# Substitutions in an antibody Fv against a Klebsiella DUF4354 protein

The target was a DUF4354 family protein from Klebsiella, possibly a single domain of it. The modelled site spanned several strands, their adjoining loops and a short helical stretch.

Target sequence: MFSRKIKIFSLFLSLMAAGQAISAVKSPDVTVYAQKEGAGSVWNSVTGKAEHLLSYQVTVNNNSSEPLVPGKDNKMCFYLDDNMGKTLMGHGIQLELLSPYKPGESRTGVIYFSSTEPDMLSLPYVKLGLGSQCK

Starting antibody Fv: VH: QVQLVQSGAEVKKPGASVKVSCKASGYPSSGYRINWMRQAPGQGLEWMGWISLLDQKTKYADKFQGRVTFTLDTSISTAYMELSRLRSDDTAVYYCARSFIFFEPDFVYWGQGTLVTVSS VL: DVVMTQSPLSLPVTLGQPASISCRSSQSLLDSKGNNLLHWYLQKPGQSPQLLIYKASNRLSGVPDRFSGSGSGTDFTLKISRVEAEDVGVYYCMQALDEPITFGQGTKLEIK

The predicted pose of the binder on its target:
Amino acid sequence: MFSRKIKIFSLFLSLMAAGQAISAVKSPDVTVYAQKEGAGSVWNSVTGKAEHLLSYQVTVNNNSSEPLVPGKDNKMCFYLDDNMGKTLMGHGIQLELLSPYKPGESRTGVIYFSSTEPDMLSLPYVKLGLGSQCK
Amino acid sequence: QVQLVQSGAEVKKPGASVKVSCKASGYPSSGYRINWMRQAPGQGLEWMGWISLLDQKTKYADKFQGRVTFTLDTSISTAYMELSRLRSDDTAVYYCARSFIFFEPDFVYWGQGTLVTVSS
Amino acid sequence: DVVMTQSPLSLPVTLGQPASISCRSSQSLLDSKGNNLLHWYLQKPGQSPQLLIYKASNRLSGVPDRFSGSGSGTDFTLKISRVEAEDVGVYYCMQALDEPITFGQGTKLEIK
Repeated sequence: MFSRKIKIFSLFLSLMAAGQAISAVKSPDVTVYAQKEGAGSVWNSVTGKAEHLLSYQVTVNNNSSEPLVPGKDNKMCFYLDDNMGKTLMGHGIQLELLSPYKPGESRTGVIYFSSTEPDMLSLPYVKLGLGSQCK
Repeated sequence: QVQLVQSGAEVKKPGASVKVSCKASGYPSSGYRINWMRQAPGQGLEWMGWISLLDQKTKYADKFQGRVTFTLDTSISTAYMELSRLRSDDTAVYYCARSFIFFEPDFVYWGQGTLVTVSS
Repeated sequence: DVVMTQSPLSLPVTLGQPASISCRSSQSLLDSKGNNLLHWYLQKPGQSPQLLIYKASNRLSGVPDRFSGSGSGTDFTLKISRVEAEDVGVYYCMQALDEPITFGQGTKLEIK
């Protein structure tokens, strides 16, 4: 009966983790800011379906003291999400976003989503995935 | 993980045609182009054009216009390059490479190459 | 068509020594956003080309830091600070500004 706890837990988790001076566990802070850049649709006469496209300009921030090096052993991906189990994995990622990040470095680039189902492009949250989150 | 797998080597006579396939591993995306390049023995790379997975539009380099056709089978995630009226100077390794429609090509992912030998 | 000219075409190098490869385009490769649309590839013997440097100076993730690219407009350079045996192959520059996409002639790097 107290769903209000979710916001409080998120805030307290951040503050409580900072209150314990444990250096053995790494907690890298990689954040993403996304702004819708453009949208469009193209008719594919061979399949008889429209393909819907959506692009975002994103900025990825490496707020940790460790380098972030996207690659085979540490994949980076982007997906749309509704926080209720629906996701759409991104299809195009500008190479600037996939280059090594020094500690404290930010990079800006464009990402793309496509779907034959326009409702999938209405998923409201752009999220960054690392490693096993990128299937 | 993205992987482009091409069909095997072919030996052809002058005047014949060859059709090389390029199959993308994983889930296909409509936001990509499959580009075709070739490399004659001991020579450099030459761009032949692309096919868009989005709308199946094609672009052909002028040198190959009228002899090359790019096609797509979306049901098996496979692009095809067909080169007709083969000549001995068409002997080359043919590569497919992926680019994204909305970016200038960076060609990160390449097929392994297909040797086509044209000899009488 | 944009003509890409590499020099040298043959580059024998002593193991552990630096190497430098020049690439010149017949027209500026700067786009409207200020990016140099020039990429460097290595083709190792019997392999497909692999991207090393994109947009003149950006090293692809996983490429050793002994590789660096520089230049702008029409003149570009790839440098290897200390050549290793695994660096043997043919290096190509490629312009991505205009179609047809064009490559330099290649520079064959070999250990002498």

All structures and outcomes here were predicted computationally, without experimental checks. Residues are numbered sequentially along each chain, not by an antibody scheme. Each trial was compared with the best variant up to that point, called the working design.

## Heavy-chain p.Leu54Lys/p.Phe100Pro

With heavy-chain p.Leu54Lys/p.Phe100Pro, the modelled complex seemed more loosely bound. Leu54 in CDR-H2 had rested against target Val42, Glu51 and Leu53, and Phe100 in CDR-H3 against target Gly92 and Tyr112. The variant could not be placed reliably. Lost hydrophobic packing was a plausible cause, though neither substitution could be blamed alone. Both were dropped.

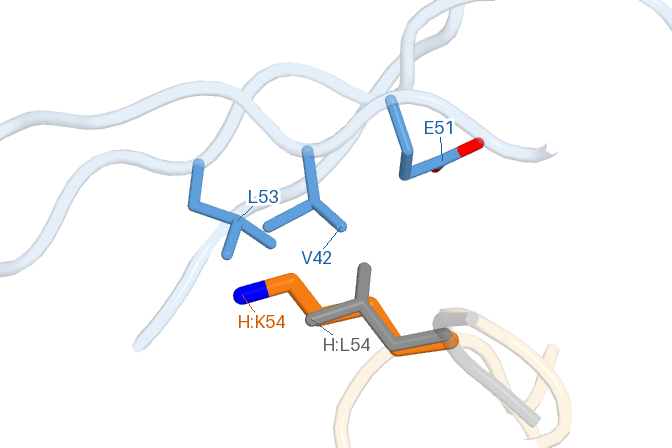
Heavy-chain p.Leu54Lys is overlaid on the earlier pose, with the old side chain gray, the new one orange, and target Val42, Glu51 and Leu53 blue. Only one of the repeated predictions is pictured each time, with dashes for its possible hydrogen bonds; some don't hold up in repeat predictions, and the text doesn't count them.

## Heavy-chain p.Ser29Leu

The predicted grip of the heavy-chain p.Ser29Leu variant tightened greatly. Ser29 in CDR-H1 had touched target His91 and hydrogen-bonded to it, whereas leucine kept only the packing. Heavy-chain Leu54 exchanged target Leu53 for Asn44, heavy-chain Thr74 reached target Val46, and light-chain Tyr54 gained a hydrogen bond to the target Glu96 backbone. These adjustments and the larger nonpolar side chain may have outweighed the lost hydrogen bonds, which included one from heavy-chain Tyr32 to the His91 backbone. This variant became the working design.

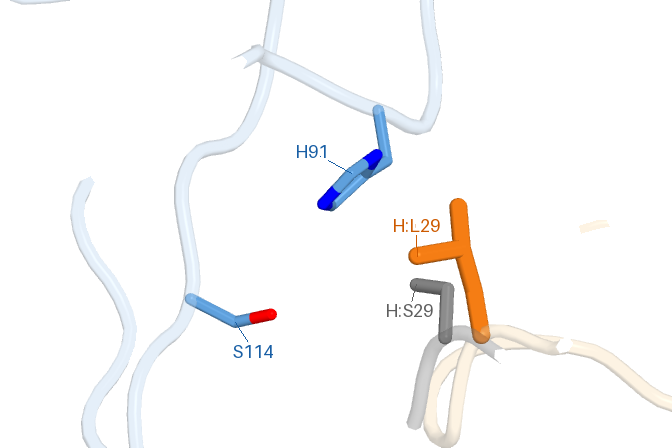
Heavy-chain p.Ser29Leu is shown with target His91 and Ser114.

## Light-chain p.Tyr54Leu

Light-chain p.Tyr54Leu seemed to diminish predicted affinity sharply. This framework tyrosine had lain against target Leu95, Glu96 and Ser99, hydrogen-bonding to Ser99 and to the backbones of the other two. Leucine offers neither a flat ring nor a hydroxyl, which may explain why no dependable binding pose emerged. Tyrosine stayed.

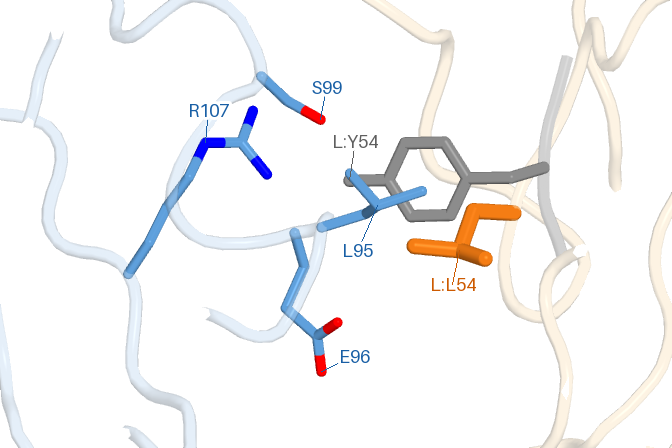
Light-chain p.Tyr54Leu is shown with target Leu95, Glu96, Ser99 and Arg107.

## Heavy-chain p.Glu104Pro

Relative to the working design, heavy-chain p.Glu104Pro greatly weakened the computed association. Neither residue made a lasting target contact from this CDR-H3 position. Elsewhere, heavy-chain Leu54 and Thr74 lost their packing against target Asn44 and Val46, while heavy-chain Ser30 gained a hydrogen bond to target Ser114. Proline restricts the backbone and lacks an amide hydrogen, so it may have strained the loop. It was not kept.

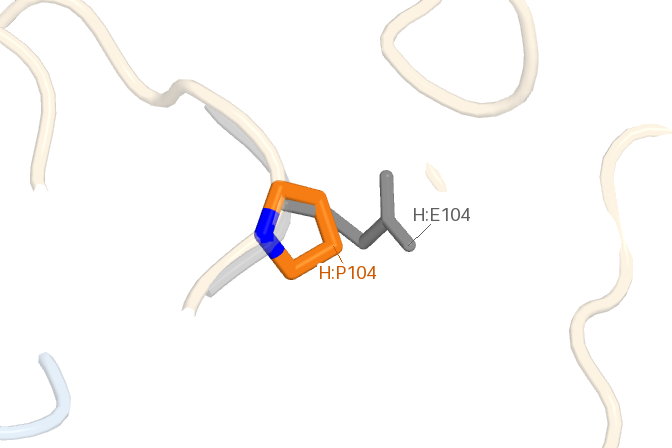
Heavy-chain p.Glu104Pro is shown with no target residue close enough to draw.

## Heavy-chain p.Glu104Pro/light-chain p.Asp98Tyr

For the heavy-chain p.Glu104Pro/light-chain p.Asp98Tyr variant, predicted affinity declined steeply. Neither original residue had steadily touched the target, and the variant's placement was uncertain, so contacts offered no explanation. The proline had been damaging alone and could have sufficed here, leaving the effect of the CDR-L3 tyrosine unknown. The pair was discarded.

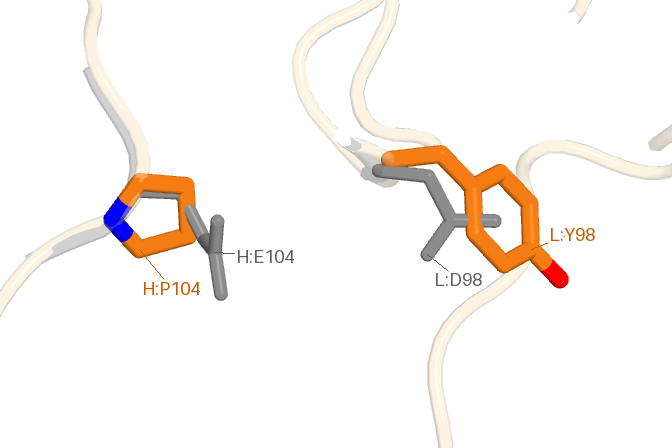
Heavy-chain p.Glu104Pro/light-chain p.Asp98Tyr is overlaid on the earlier pose, with no target residue close enough to draw.

## Heavy-chain p.Gln56Gly/p.Phe102Leu

With heavy-chain p.Gln56Gly/p.Phe102Leu, the complex was predicted to be more loosely bound. Gln56 in CDR-H2 had leaned on target Val46, which glycine only grazed. Phe102 in CDR-H3 had bridged target Leu53 and Tyr112, but leucine reached only Tyr112. Heavy-chain Leu54 also lost target Asn44. New hydrogen bonds from heavy-chain Ser30 and Tyr32 apparently did not repay the thinner packing, and neither substitution was retained.

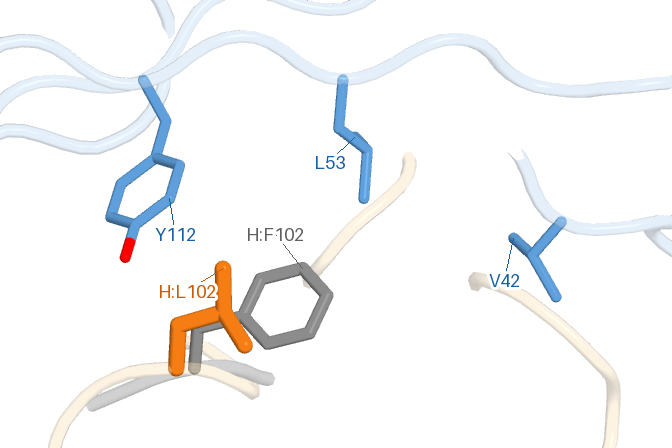
Heavy-chain p.Phe102Leu is shown with target Val42, Leu53 and Tyr112.

## Heavy-chain p.Gln56Tyr

The modelled grip of the heavy-chain p.Gln56Tyr variant loosened considerably. Glutamine had packed against target Val46, but with tyrosine the antibody had no trustworthy pose. A bulky, rigid ring may have been hard to accommodate beside this target loop. The working design was unchanged.

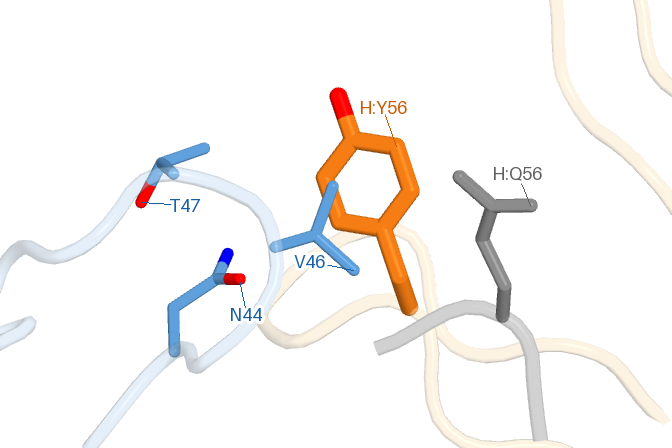
Heavy-chain p.Gln56Tyr is shown with target Asn44, Val46 and Thr47.

## Heavy-chain p.Phe103Ser

Heavy-chain p.Phe103Ser seemed to diminish computed affinity severely. The CDR-H3 ring had covered target Gly92, Ile93, Gln94, Val110 and Tyr112, whereas the small, polar serine held no steady contact. The pose shifted, rearranging the CDR-H1 contacts and separating heavy-chain Leu54 and Thr74 from target Asn44 and Val46. This suggested that Phe103 helped anchor the whole antibody, and it remained in place.

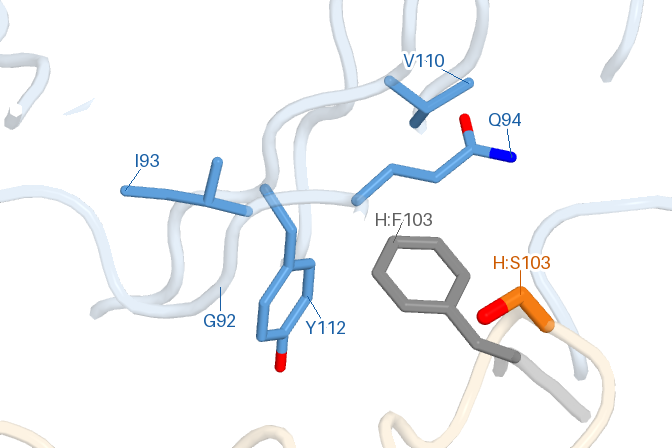
Heavy-chain p.Phe103Ser is shown with target Gly92, Ile93, Gln94, Val110 and Tyr112.

## Light-chain p.Tyr54Arg

Relative to the working design, light-chain p.Tyr54Arg markedly weakened the predicted association. No reliable arrangement replaced tyrosine's contacts with target Leu95, Glu96 and Ser99. Arginine can donate hydrogen bonds but is flexible and charged. Since nonpolar leucine had also fared badly, the site probably favored tyrosine's combination of ring and hydroxyl. Arginine was rejected.

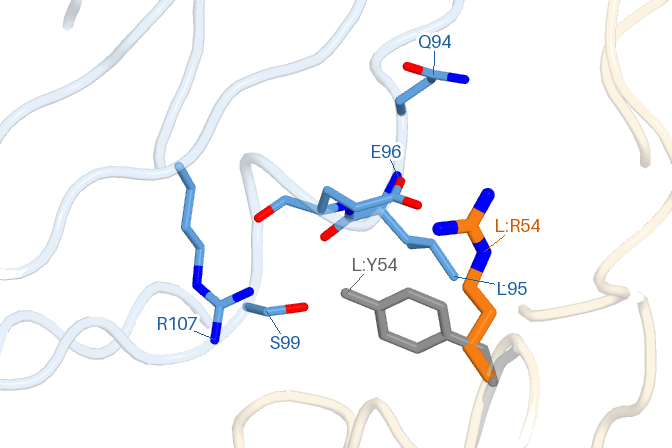
Light-chain p.Tyr54Arg is overlaid on the earlier pose beside target Gln94, Leu95, Glu96, Ser99 and Arg107.

## Heavy-chain p.Gln56Ala/light-chain p.Asp98Tyr

For the heavy-chain p.Gln56Ala/light-chain p.Asp98Tyr variant, predicted affinity improved. Alanine gave up glutamine's packing and merely brushed target Ser45 and Val46, but the pose shifted and the backbones of heavy-chain Leu54 and target Ser45 formed a hydrogen bond. Unlike the aspartate, light-chain Tyr98 reached the target, at Arg4 outside the main site. Alanine may have let CDR-H2 settle closer, or tyrosine may have added useful packing. Their effects could not be separated, and both entered the working design.

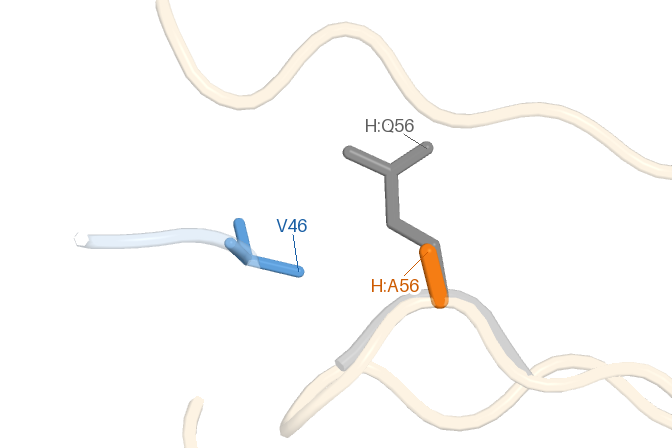
Heavy-chain p.Gln56Ala is shown near target Val46, with the old binder overlaid on the new pose.

## Heavy-chain p.Glu104Pro in the new background

With heavy-chain p.Glu104Pro added to the updated design, the modelled complex seemed much more loosely bound. The position again had no steady target contact before or after, yet the pose moved. The repeated penalty pointed to an indirect role, through either the loop's shape or glutamate's charge. Glutamate was retained.

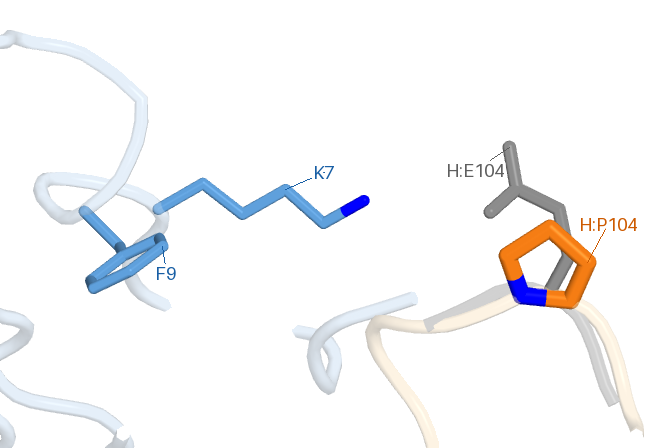
Heavy-chain p.Glu104Pro is shown with target Lys7 and Phe9.

## Heavy-chain p.Gly31Leu

The computed grip of the heavy-chain p.Gly31Leu variant tightened. Glycine at this CDR-H1 position had made no persistent contact, while leucine reached target Leu53, which heavy-chain Phe102 also touched. Covering more of that nonpolar side chain without giving up other contacts probably explained the gain. Leu31 was carried forward.

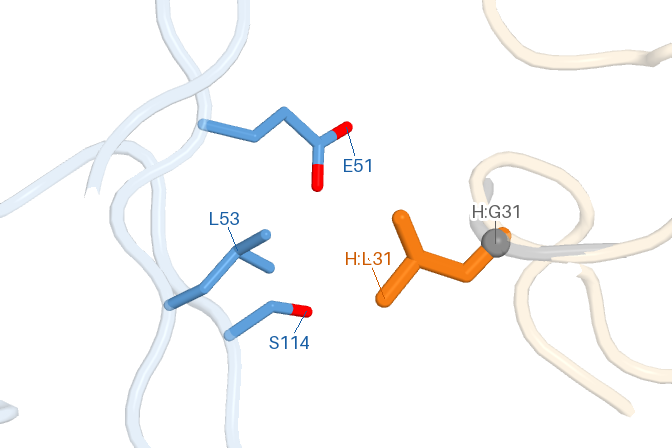
Heavy-chain p.Gly31Leu is shown with target Glu51, Leu53 and Ser114.

## Heavy-chain p.Ala56Asp/light-chain p.Lys55Tyr

Heavy-chain p.Ala56Asp/light-chain p.Lys55Tyr seemed to diminish predicted affinity. Aspartate, like alanine, only skimmed target Val46. In CDR-L2, tyrosine preserved lysine's packing against target Glu96 but could not form its salt bridge. Losing that charge pair was the most visible explanation, although the aspartate may have contributed. Both were set aside.

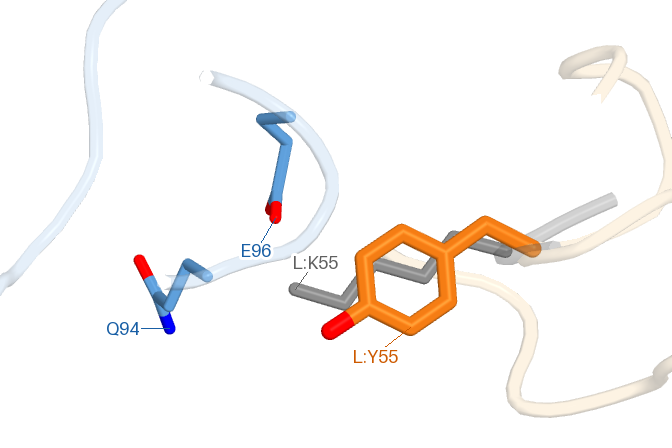
Light-chain p.Lys55Tyr is shown with target Gln94 and Glu96.

## Heavy-chain p.Phe102Leu/light-chain p.Arg59Trp

Relative to the working design, heavy-chain p.Phe102Leu/light-chain p.Arg59Trp weakened the modelled association. Leucine again kept target Tyr112 and lost Leu53. In CDR-L2, Arg59 had scarcely met target Ser99 and Pro100, whereas Trp59 hydrogen-bonded through its backbone to Ser99. Light-chain Ser61 also gained a bond to the target Leu98 backbone. Both variants carrying Leu102 had fared worse, suggesting that the ring's reach mattered, though that substitution was never isolated. Neither change was kept.

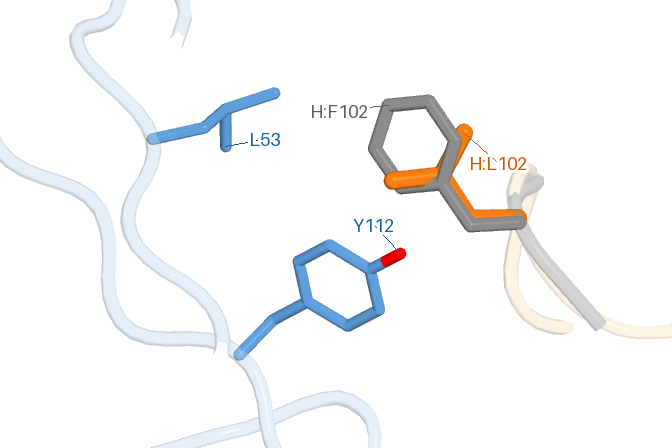
Heavy-chain p.Phe102Leu is shown with target Leu53 and Tyr112.

## Heavy-chain p.Asp106Glu

For the heavy-chain p.Asp106Glu variant, predicted affinity held about steady. Both residues packed against target Leu95 from CDR-H3, but the longer glutamate brought its negative charge near target Glu96. Any repulsion was apparently small or offset, and aspartate stayed.

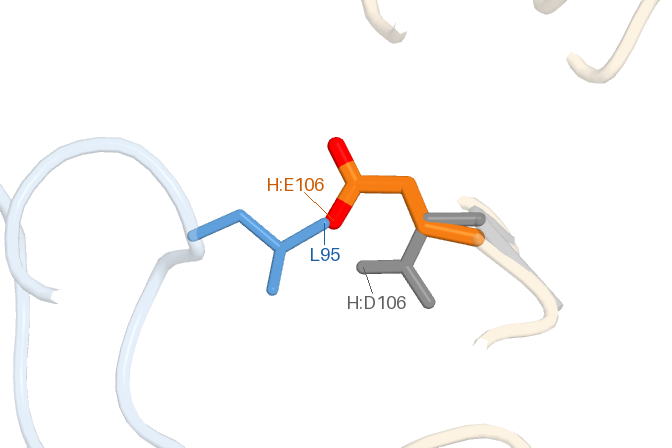
Heavy-chain p.Asp106Glu is shown with target Leu95.

## Heavy-chain p.Ser29Leu/p.Gly31Leu/p.Gln56Ala with light-chain p.Asp98Tyr

The best design combined these four substitutions and was predicted to bind far better than the start, with a confidently modelled interface.

Final antibody Fv: VH: QVQLVQSGAEVKKPGASVKVSCKASGYPLSLYRINWMRQAPGQGLEWMGWISLLDAKTKYADKFQGRVTFTLDTSISTAYMELSRLRSDDTAVYYCARSFIFFEPDFVYWGQGTLVTVSS VL: DVVMTQSPLSLPVTLGQPASISCRSSQSLLDSKGNNLLHWYLQKPGQSPQLLIYKASNRLSGVPDRFSGSGSGTDFTLKISRVEAEDVGVYYCMQALYEPITFGQGTKLEIK

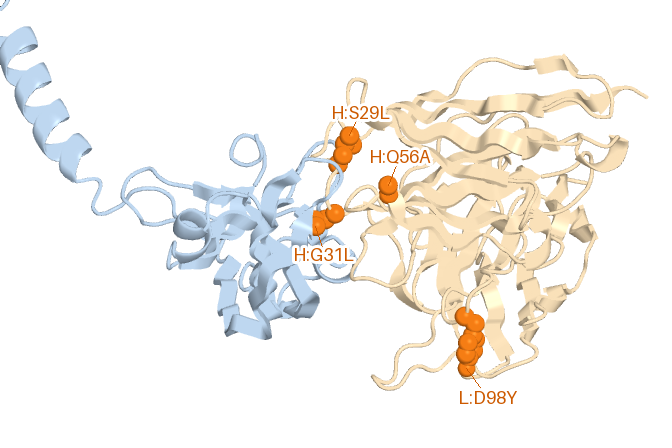
The final complex is shown with the target pale blue, the binder pale orange, and side chains that differ from the start as orange spheres.

## What the target wanted

The predictions favored an aromatic CDR-H3, with heavy-chain Phe100, Phe102 and Phe103 gathered around target Tyr112. The evidence was firmest for Phe103, the only one changed alone. At the helical stretch, they favored the ring and hydroxyl of light-chain Tyr54 and, less certainly, a positive light-chain Lys55 opposite target Glu96.

Leucine was preferred at heavy-chain positions 29 and 31. Leu31 covered target Leu53, but Leu29 may have acted indirectly, since heavy-chain Pro28 had taken over the contact with target His91 in the final model. A small heavy-chain Ala56 and light-chain Tyr98 were supported only as a pair, and the tyrosine's contact with target Arg4 did not persist.

The predictions argued against shrinking the CDR-H3 rings, replacing light-chain Tyr54, or placing a bulky tyrosine at heavy-chain position 56. They also consistently disfavored proline at heavy-chain position 104, even though that position made no steady contact with the target.